# Shaping a minibinder against an ester cyclase

The target is an ester cyclase from Actinomycetes, and the sequence used here may be one domain of the protein.

Target sequence: MSIEVNKEVARRYYEEFVNQRRLDVVDEIIAEDAVDEAAGGQGRDGFRQHATWLWETVEDVRTTITELVAEDDRVVVYWRMDGVHRGNMFGVPGTGRRFVGHSVSHLTFRDGQVVRYRVLPDRLGILQQVTP

The binder is a helical miniprotein of 72 residues.

Starting sequence: SFTDEDDEELFRRVKPYLSEDAFNILFYNIKASETDEEKAANAEYFKEKFTKKYPGYAKEIAEIFDEFLAKR

The predicted pose of the binder on its target:
């Protein structure tokens, strides 16, 4: 699969799956044996669990891709989220504060589907906004 | 120290008491914890939240979480 296909799938992850809450997109863009490294590798259900957590934890969440860099079977996504800190996040119960969280995600692809997902959020940047 | 087996035992034992969404939120918070201290703090938070949300099973839920926390 081309780098351009992988970048398009990465865009669908954030814009369709997450922003539009389209759980059906998981079956199209995530490999059945895929690993979400934050959640310990639970296939497609692990990705649904991660998204459900996000939707419940950050009220009115919307993600924005700021940059995509791709090589071979990998895409690195620079993105941010805007929303309200409503649920338990990074060990901190919801504060009701609006924040902007910046993250970098590394996605690995096989045949145009995600097989590995790793996100590195700017935890300190978020925590400084919600617990000033 | 918490092990993966400890996490899976917590999940297996508590899942019958929780809605699907409550379980998903618990699962992700426990698995995404970076340290034993963070994981314990998350477990304490959910113990309190779920015993209040499901008072008819509060004793069973609290016992499950207390046994998990004892693995720390």
């Amino acid at each position: 699969m081309s780098i351009e296909v992988n970048k398009e799938v990465a865009r669908r992850y954030y814009e369709e799956f997450v922003n539009q809450r389209r759980l059906d997109v998981v079956d199209e863009i995530i490999a059945e044996d895929a690993v979400d490294e934050a959640a310990g590798g639970q296939g497609r259900d692990g990705f649904r669990q991660h998204a459900t957590w996000l939707w419940e934890t950050v009220e009115d969440v919307r993600t924005t891709i700021t940059e995509l860099v791709a090589e071979d079977d990998r895409v690195v996504v620079y993105w941010r989220m805007d929303g309200v800190h409503r649920g338990n996040m990074f060990g901190v119960p919801g504060t009701g504060r609006r924040f902007v969280g910046h993250s970098v995600s590394h996605l690995t692809f096989r045949d145009g589907q995600v097989v590995r997902y790793r996100v590195l959020p700017d935890r300190l940047g978020i925590l400084q906004q919600v617990t000033p | 120290s918490f092990t993966d087996e400890d996490d899976e035992e917590l999940f297996r034992r508590v899942k019958p008491y929780l809605s699907e969404d409550a379980f998903n939120i618990l699962f992700y918070n426990i698995k995404a914890s970076e340290t034993d201290e963070e994981k314990a703090a998350n477990a304490e938070y959910f113990k309190e939240k779920f015993t209040k949300k499901y008072p008819g099973y509060a004793k069973e839920i609290a016992e499950i979480f207390d046994e998990f926390l004892a693995k720390r």

The site of interest combines helices and loops. The target's Q49, H50, T52, W53, E56 and R123 lie in helices, while its A38, A39 and the stretch from R86 to P93 lie in loops.

Structures and outcomes alike are computed rather than measured, with each change in binding reflecting how a model judges that variant's predicted interface. Every step mutates the best binder so far, the incumbent. The starting design has no reliable placement on the target, so we cannot say what its residues touch.

## Helices 2 and 3 and the loop between them

What happens if E34K reverses a charge in the binder's connecting loop? The mutation is computed to be unfavorable. Neither version has a dependable pose, so no particular charge pair can be blamed.

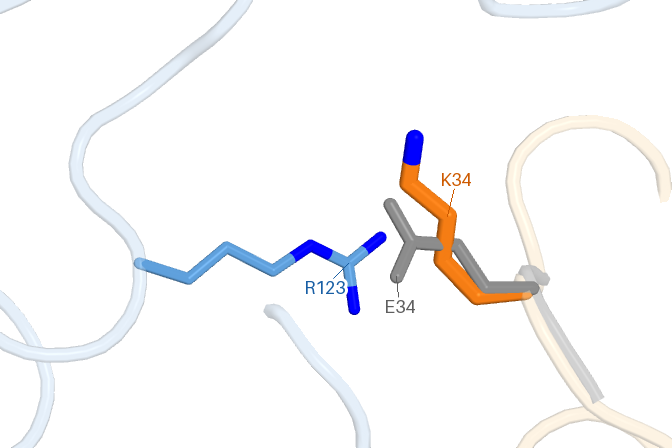
E34K is shown with target R123, with the old side chain in gray, the new one in orange and the target's residues in blue. These views use one predicted model apiece and draw its polar contacts as dashes; only those that persist from model to model count as bonds in the text.

How does helix 2 respond to Y28N, which trades an aromatic ring for a small amide? The variant is a poorer predicted binder. It has less surface to bury, though no trustworthy contacts show whether that is the cause.

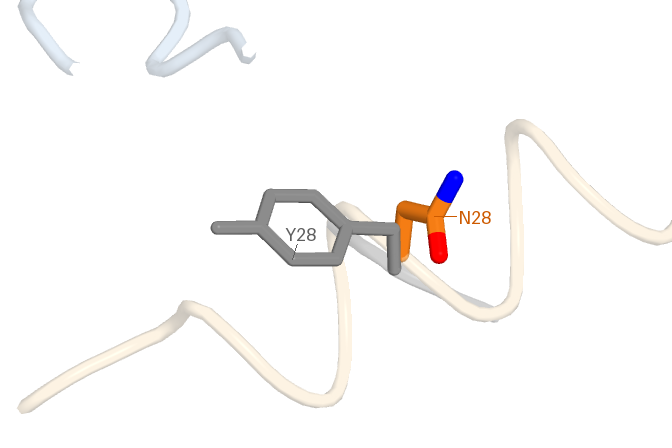
Y28N is shown with the old binder laid onto the new pose.

What about Y45E, which puts an acid in place of a ring on helix 3? The calculation disfavors it, and the binder's position remains uncertain.

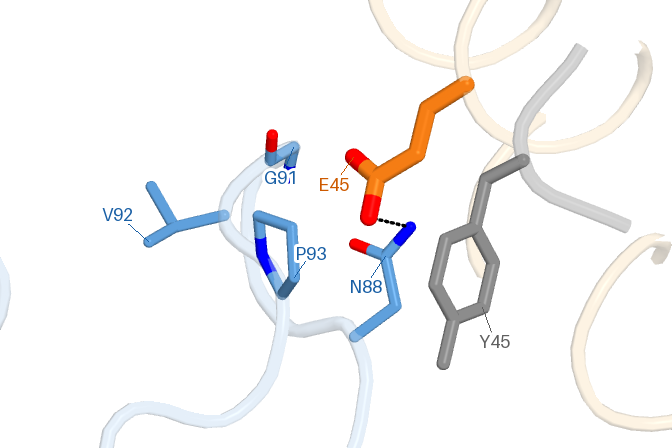
Y45E appears with target N88, G91, V92 and P93.

Does shape alone matter, as when I25L moves the branch point of a helix 2 side chain? The predicted effect is negative. Leucine and isoleucine are the same size, so geometry may count here, although the structure is too uncertain to show how.

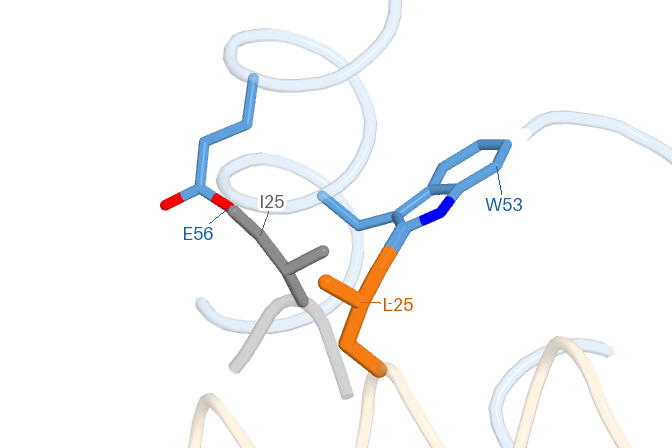
I25L is drawn with target W53 and E56.

What if F23Y adds a hydroxyl on helix 2 while E34N and E38L remove acids from the loop and helix 3? This design is expected to be a weaker binder. With no settled pose, we cannot divide the effect among the three.

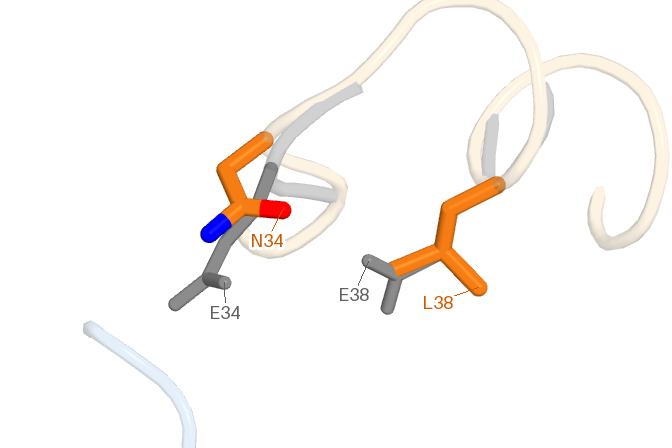
E38L and E34N are shown with the old binder superposed on the new pose.

How do the helix 3 neighbors Y45K and F46Y fare together, one adding a charge and the other a hydroxyl? The pair is computed to be unfavorable, with no reliable contacts to explain why.

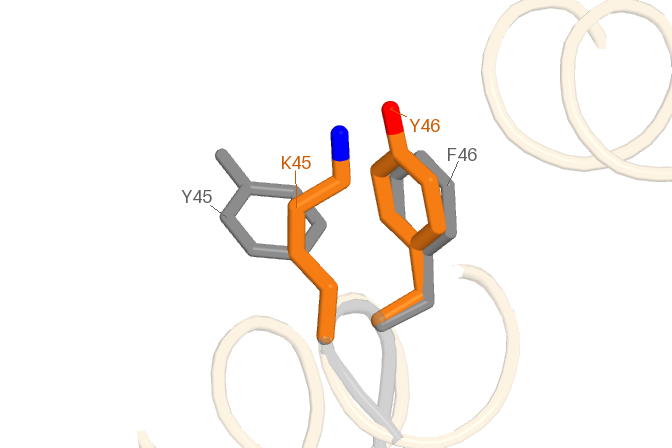
Y45K and F46Y appear with the old binder overlaid on the new pose.

And if Y45F keeps the ring and removes only its hydroxyl? The result is a poorer predicted binder. The hydroxyl may be useful, but no partner for it can be identified.

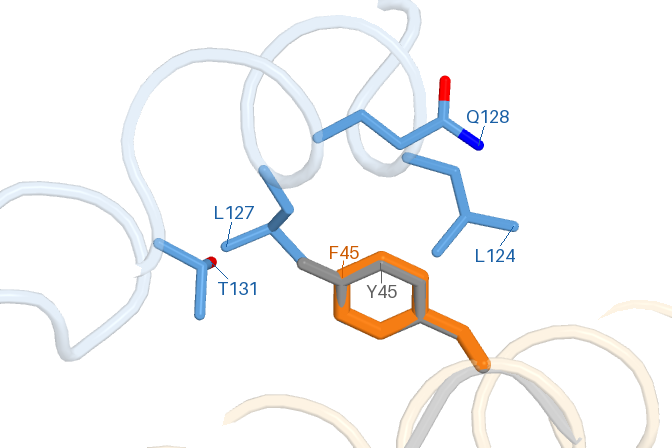
An overlay of the old binder on the new pose shows Y45F with target L124, L127, Q128 and T131.

What does F27E do by swapping a hydrophobic ring on helix 2 for a carboxylate? Its predicted effect is negative, and the binder still lacks a definite placement.

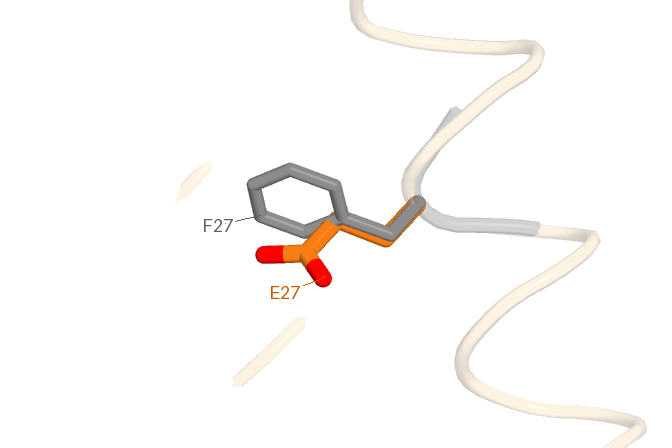
F27E is shown with the old binder aligned to the new pose.

What about a move toward more hydrophobic surface on that helix, with N24L? The calculation disfavors this too. A nonpolar side chain generally needs a matching surface to lie against, and the uncertain pose establishes none.

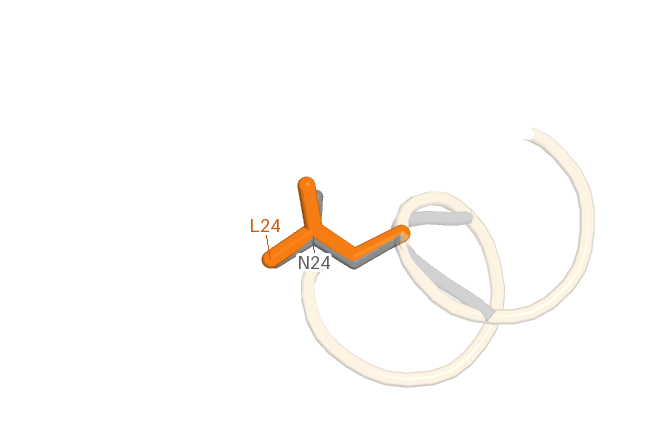
N24L appears with the old binder laid over the new pose.

How does Y28L fare, offering an aliphatic side chain where helix 2 has a tyrosine? It is expected to give a weaker binder. Since asparagine and leucine both fall short, the position may need tyrosine's ring, its hydroxyl or both.

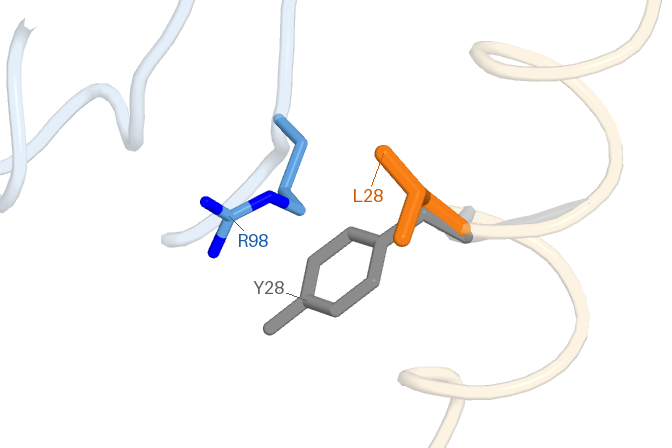
Y28L is drawn with target R98, the old binder superposed on the new pose.

What follows when E38R reverses a charge on helix 3? The mutation is computed to be unfavorable, and the placement is too doubtful to supply a reason.

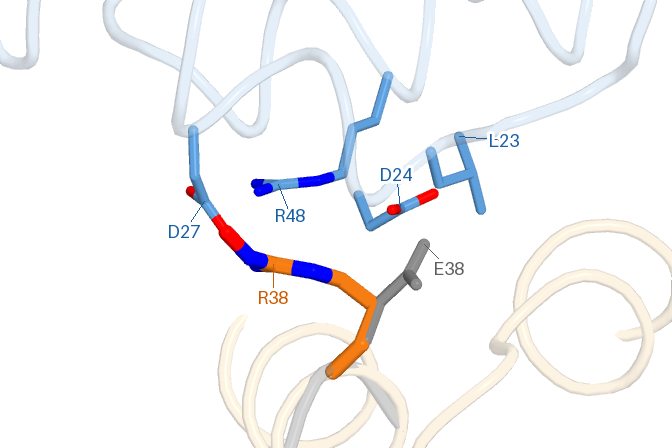
An overlay on the new pose shows E38R with target L23, D24, D27 and R48.

What if I25A shrinks one helix 2 side chain, F27R charges another, and Y45F removes the hydroxyl on helix 3? The combination is a poorer predicted binder, again without a firm pose. Y45F is already disfavored alone, so we learn little about the other two.

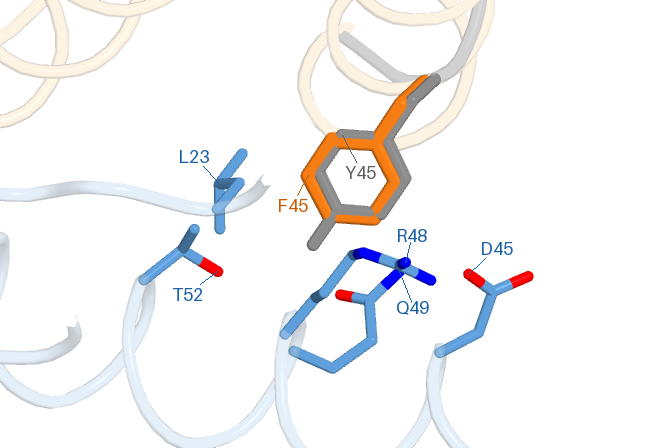
Y45F appears with target L23, D45, R48, Q49 and T52, the old binder laid onto the new pose.

How about F27H, a more polar ring on helix 2, together with N42L, a nonpolar replacement on helix 3? Predicted binding is about the same, and the starting design remains the incumbent. Both mutations may be neutral or they may cancel, and the unresolved pose cannot tell us which.

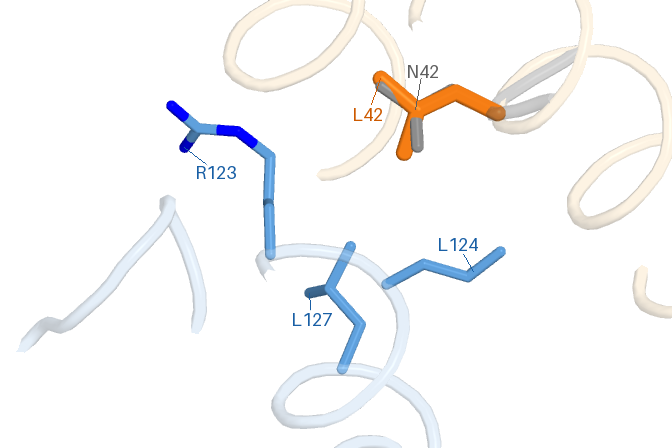
An overlay on the new pose shows N42L with target R123, L124 and L127.

What does I25V do by trimming a single carbon from a helix 2 residue whose partners are unknown? It is favored by the calculation and becomes the incumbent. The binder now has a well-defined pose, with V25 resting against target T52, W53 and E56. Given the result for leucine, this patch probably suits a compact branched side chain better than a longer one.

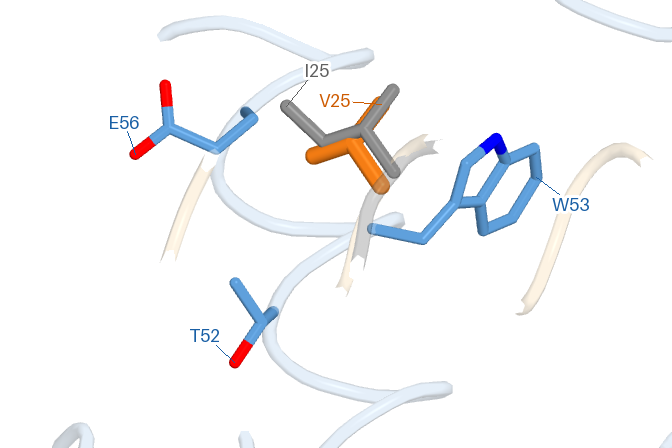
I25V is shown with target T52, W53 and E56.

## The end of helix 2 and the target's alanine pair

In the incumbent, K31 lies against target A39, A32 grazes target A38 and R123, and S1 at the chain's start has no lasting target contact. What do S1G, K31R and A32S do together? Their predicted effect is large and positive, and all three are carried forward.

R31 stays against target A39 and adds a hydrogen bond to its backbone. S32 brushes target A38, A39 and R123, while G1 has no steady partner. Elsewhere, binder N29 gains a hydrogen bond to the backbone of target N88, and binder Y28 loses its packing with target A38. Loops often leave backbone groups free to pair, so the new hydrogen bonds plausibly contribute, but no single mutation can take the credit.

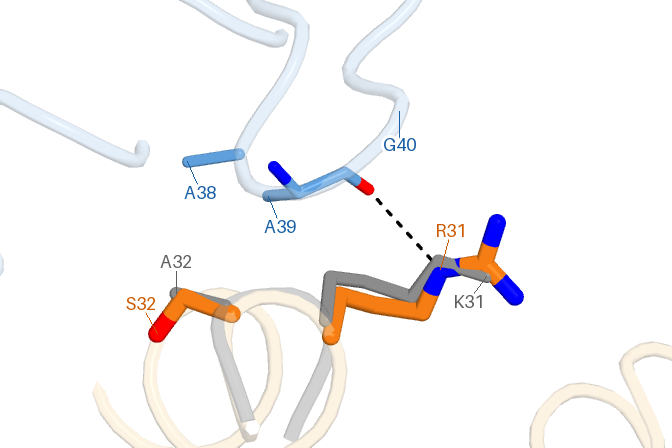
K31R and A32S are drawn with target A38, A39 and G40.

## Helix 3 and the target loop around N88

Binder N42 forms a hydrogen bond with target N88. What happens when N42S shortens that polar side chain? The variant is a far better predicted binder and takes over as the incumbent.

S42 keeps the bond to target N88, and its neighbor A41 now meets target G91, although binder R31 gives up its backbone bond to target A39. The smaller residue probably lets helix 3 settle closer to the loop, where the target's glycine has no side chain to hold it off.

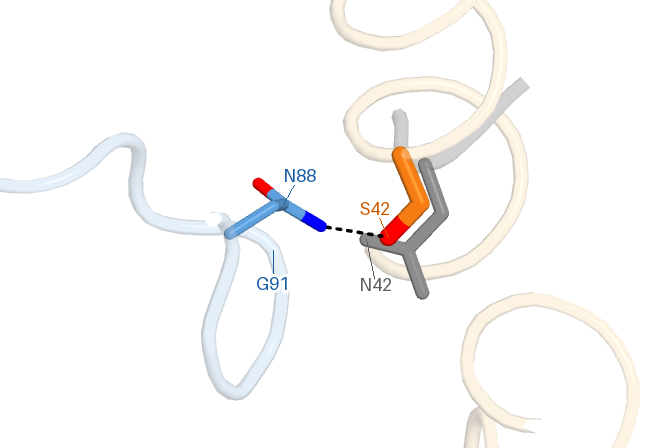
N42S appears with target N88 and G91.

Binder S42 bonds to target N88, while F11 on helix 1 makes no consistent target contact. What comes of combining F11L with S42G, which removes the serine side chain altogether? The pair is computed to be favorable, and both mutations are kept.

G42 loses the hydrogen bond and only skims target N88, and L11 has no steady contact. However, binder S32 now packs against target A39, and binder Y45 against target G87. Room at position 42 may therefore be worth more than the bond. That remains an inference, since F11L could act through the binder's fold, and the bulky N42L brings no clear penalty alongside F27H in the starting design, which has no defined fit to disturb.

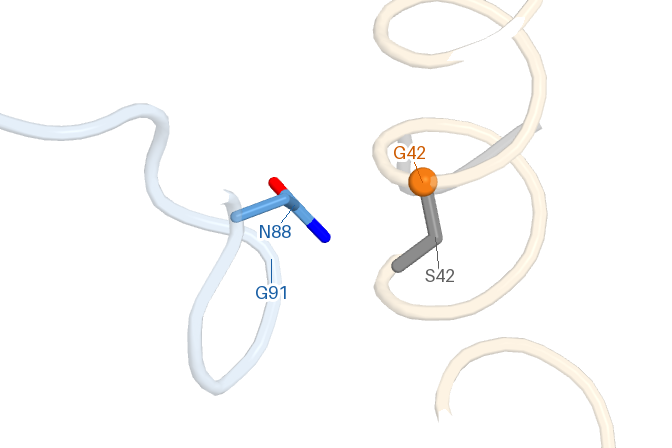
S42G is shown with target N88 and G91.

## Around target R123

Binder E34 and E38 each form a salt bridge with target R123. E34 also lies along that arginine, and E38 against target F90. How do the uncharged replacements E34Q and E38L fare? The design is expected to be a weaker binder, so the incumbent stays.

Q34 still packs against target R123 and hydrogen-bonds to it, and L38 still meets target F90. Both salt bridges are gone, however, along with the contact between binder A41 and target G91. Neutral contacts seem not to replace charge pairing here, which fits the earlier losses with E34K and E38R, though this step cannot separate the two positions.

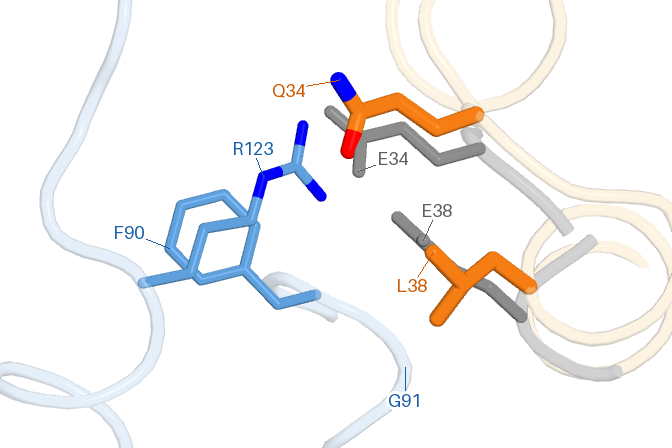
E38L and E34Q are drawn with target F90, G91 and R123.

## Helix 2 beside target Q49

Binder F27 rests its ring on target Q49. What happens when F27Q offers a flexible amide instead? The calculation strongly disfavors it, and the incumbent keeps its phenylalanine.

Q27 finds no stable partner, and binder S32 loses its packing against target A39. A flat ring may help to seat the whole helix. That reading fits the loss with F27E and the unchanged result with another ring in F27H, although histidine is never tested alone.

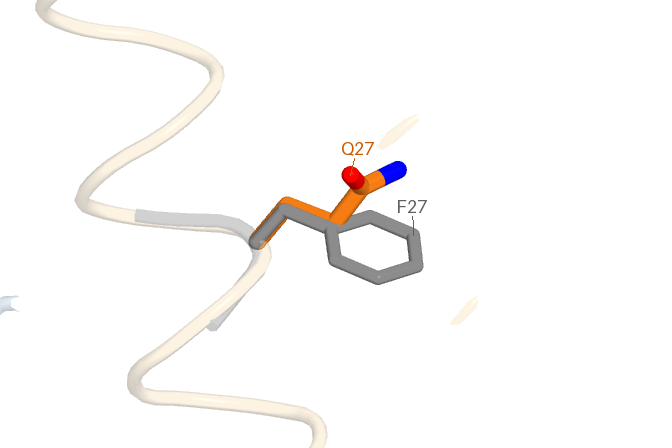
F27Q is shown with the old binder superposed on the new pose.

## The whole interface

The best design overall carries S1G, F11L, I25V, K31R, A32S and N42G. It is a far better predicted binder than the start, and its interface is modelled with confidence.

Final sequence: GFTDEDDEELLRRVKPYLSEDAFNVLFYNIRSSETDEEKAAGAEYFKEKFTKKYPGYAKEIAEIFDEFLAKR

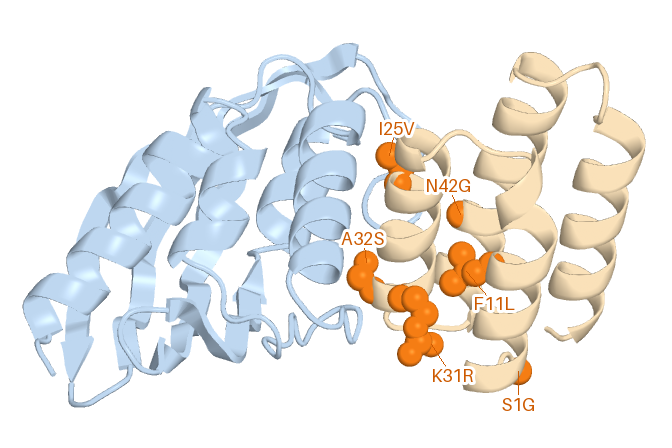
The final complex shows the target in pale blue and the binder in pale orange, with side chains that differ from the start as orange spheres.

So what does this target want from a binder? On helix 2, the predictions favor a compact valine at 25 against target T52, W53 and E56, and an aromatic ring at 27 against target Q49. They also favor tyrosine at 28, which packs with target A39, H50 and W53 and hydrogen-bonds to that histidine. Asparagines suit position 24, against target Q49 and T52, and position 29, bonded to target N88, although 29 is never varied. Binder R31 and S32, favored as part of a group, cover the target's alanine pair.

Along the loop and helix 3, the predictions favor acids at 34 and 38 to pair with target R123. A very small residue at 42 appears to let binder A41 reach target G91, while tyrosine at 45 lies across target G87, N88 and P93.

The predictions argue against leucine at 24 or 25, giving up the ring at 27, replacing either tyrosine at 28 or 45, and neutralizing or reversing the two acids. They also caution against protecting every hydrogen bond, since two favorable steps each surrender one while gaining packing against the target's loops.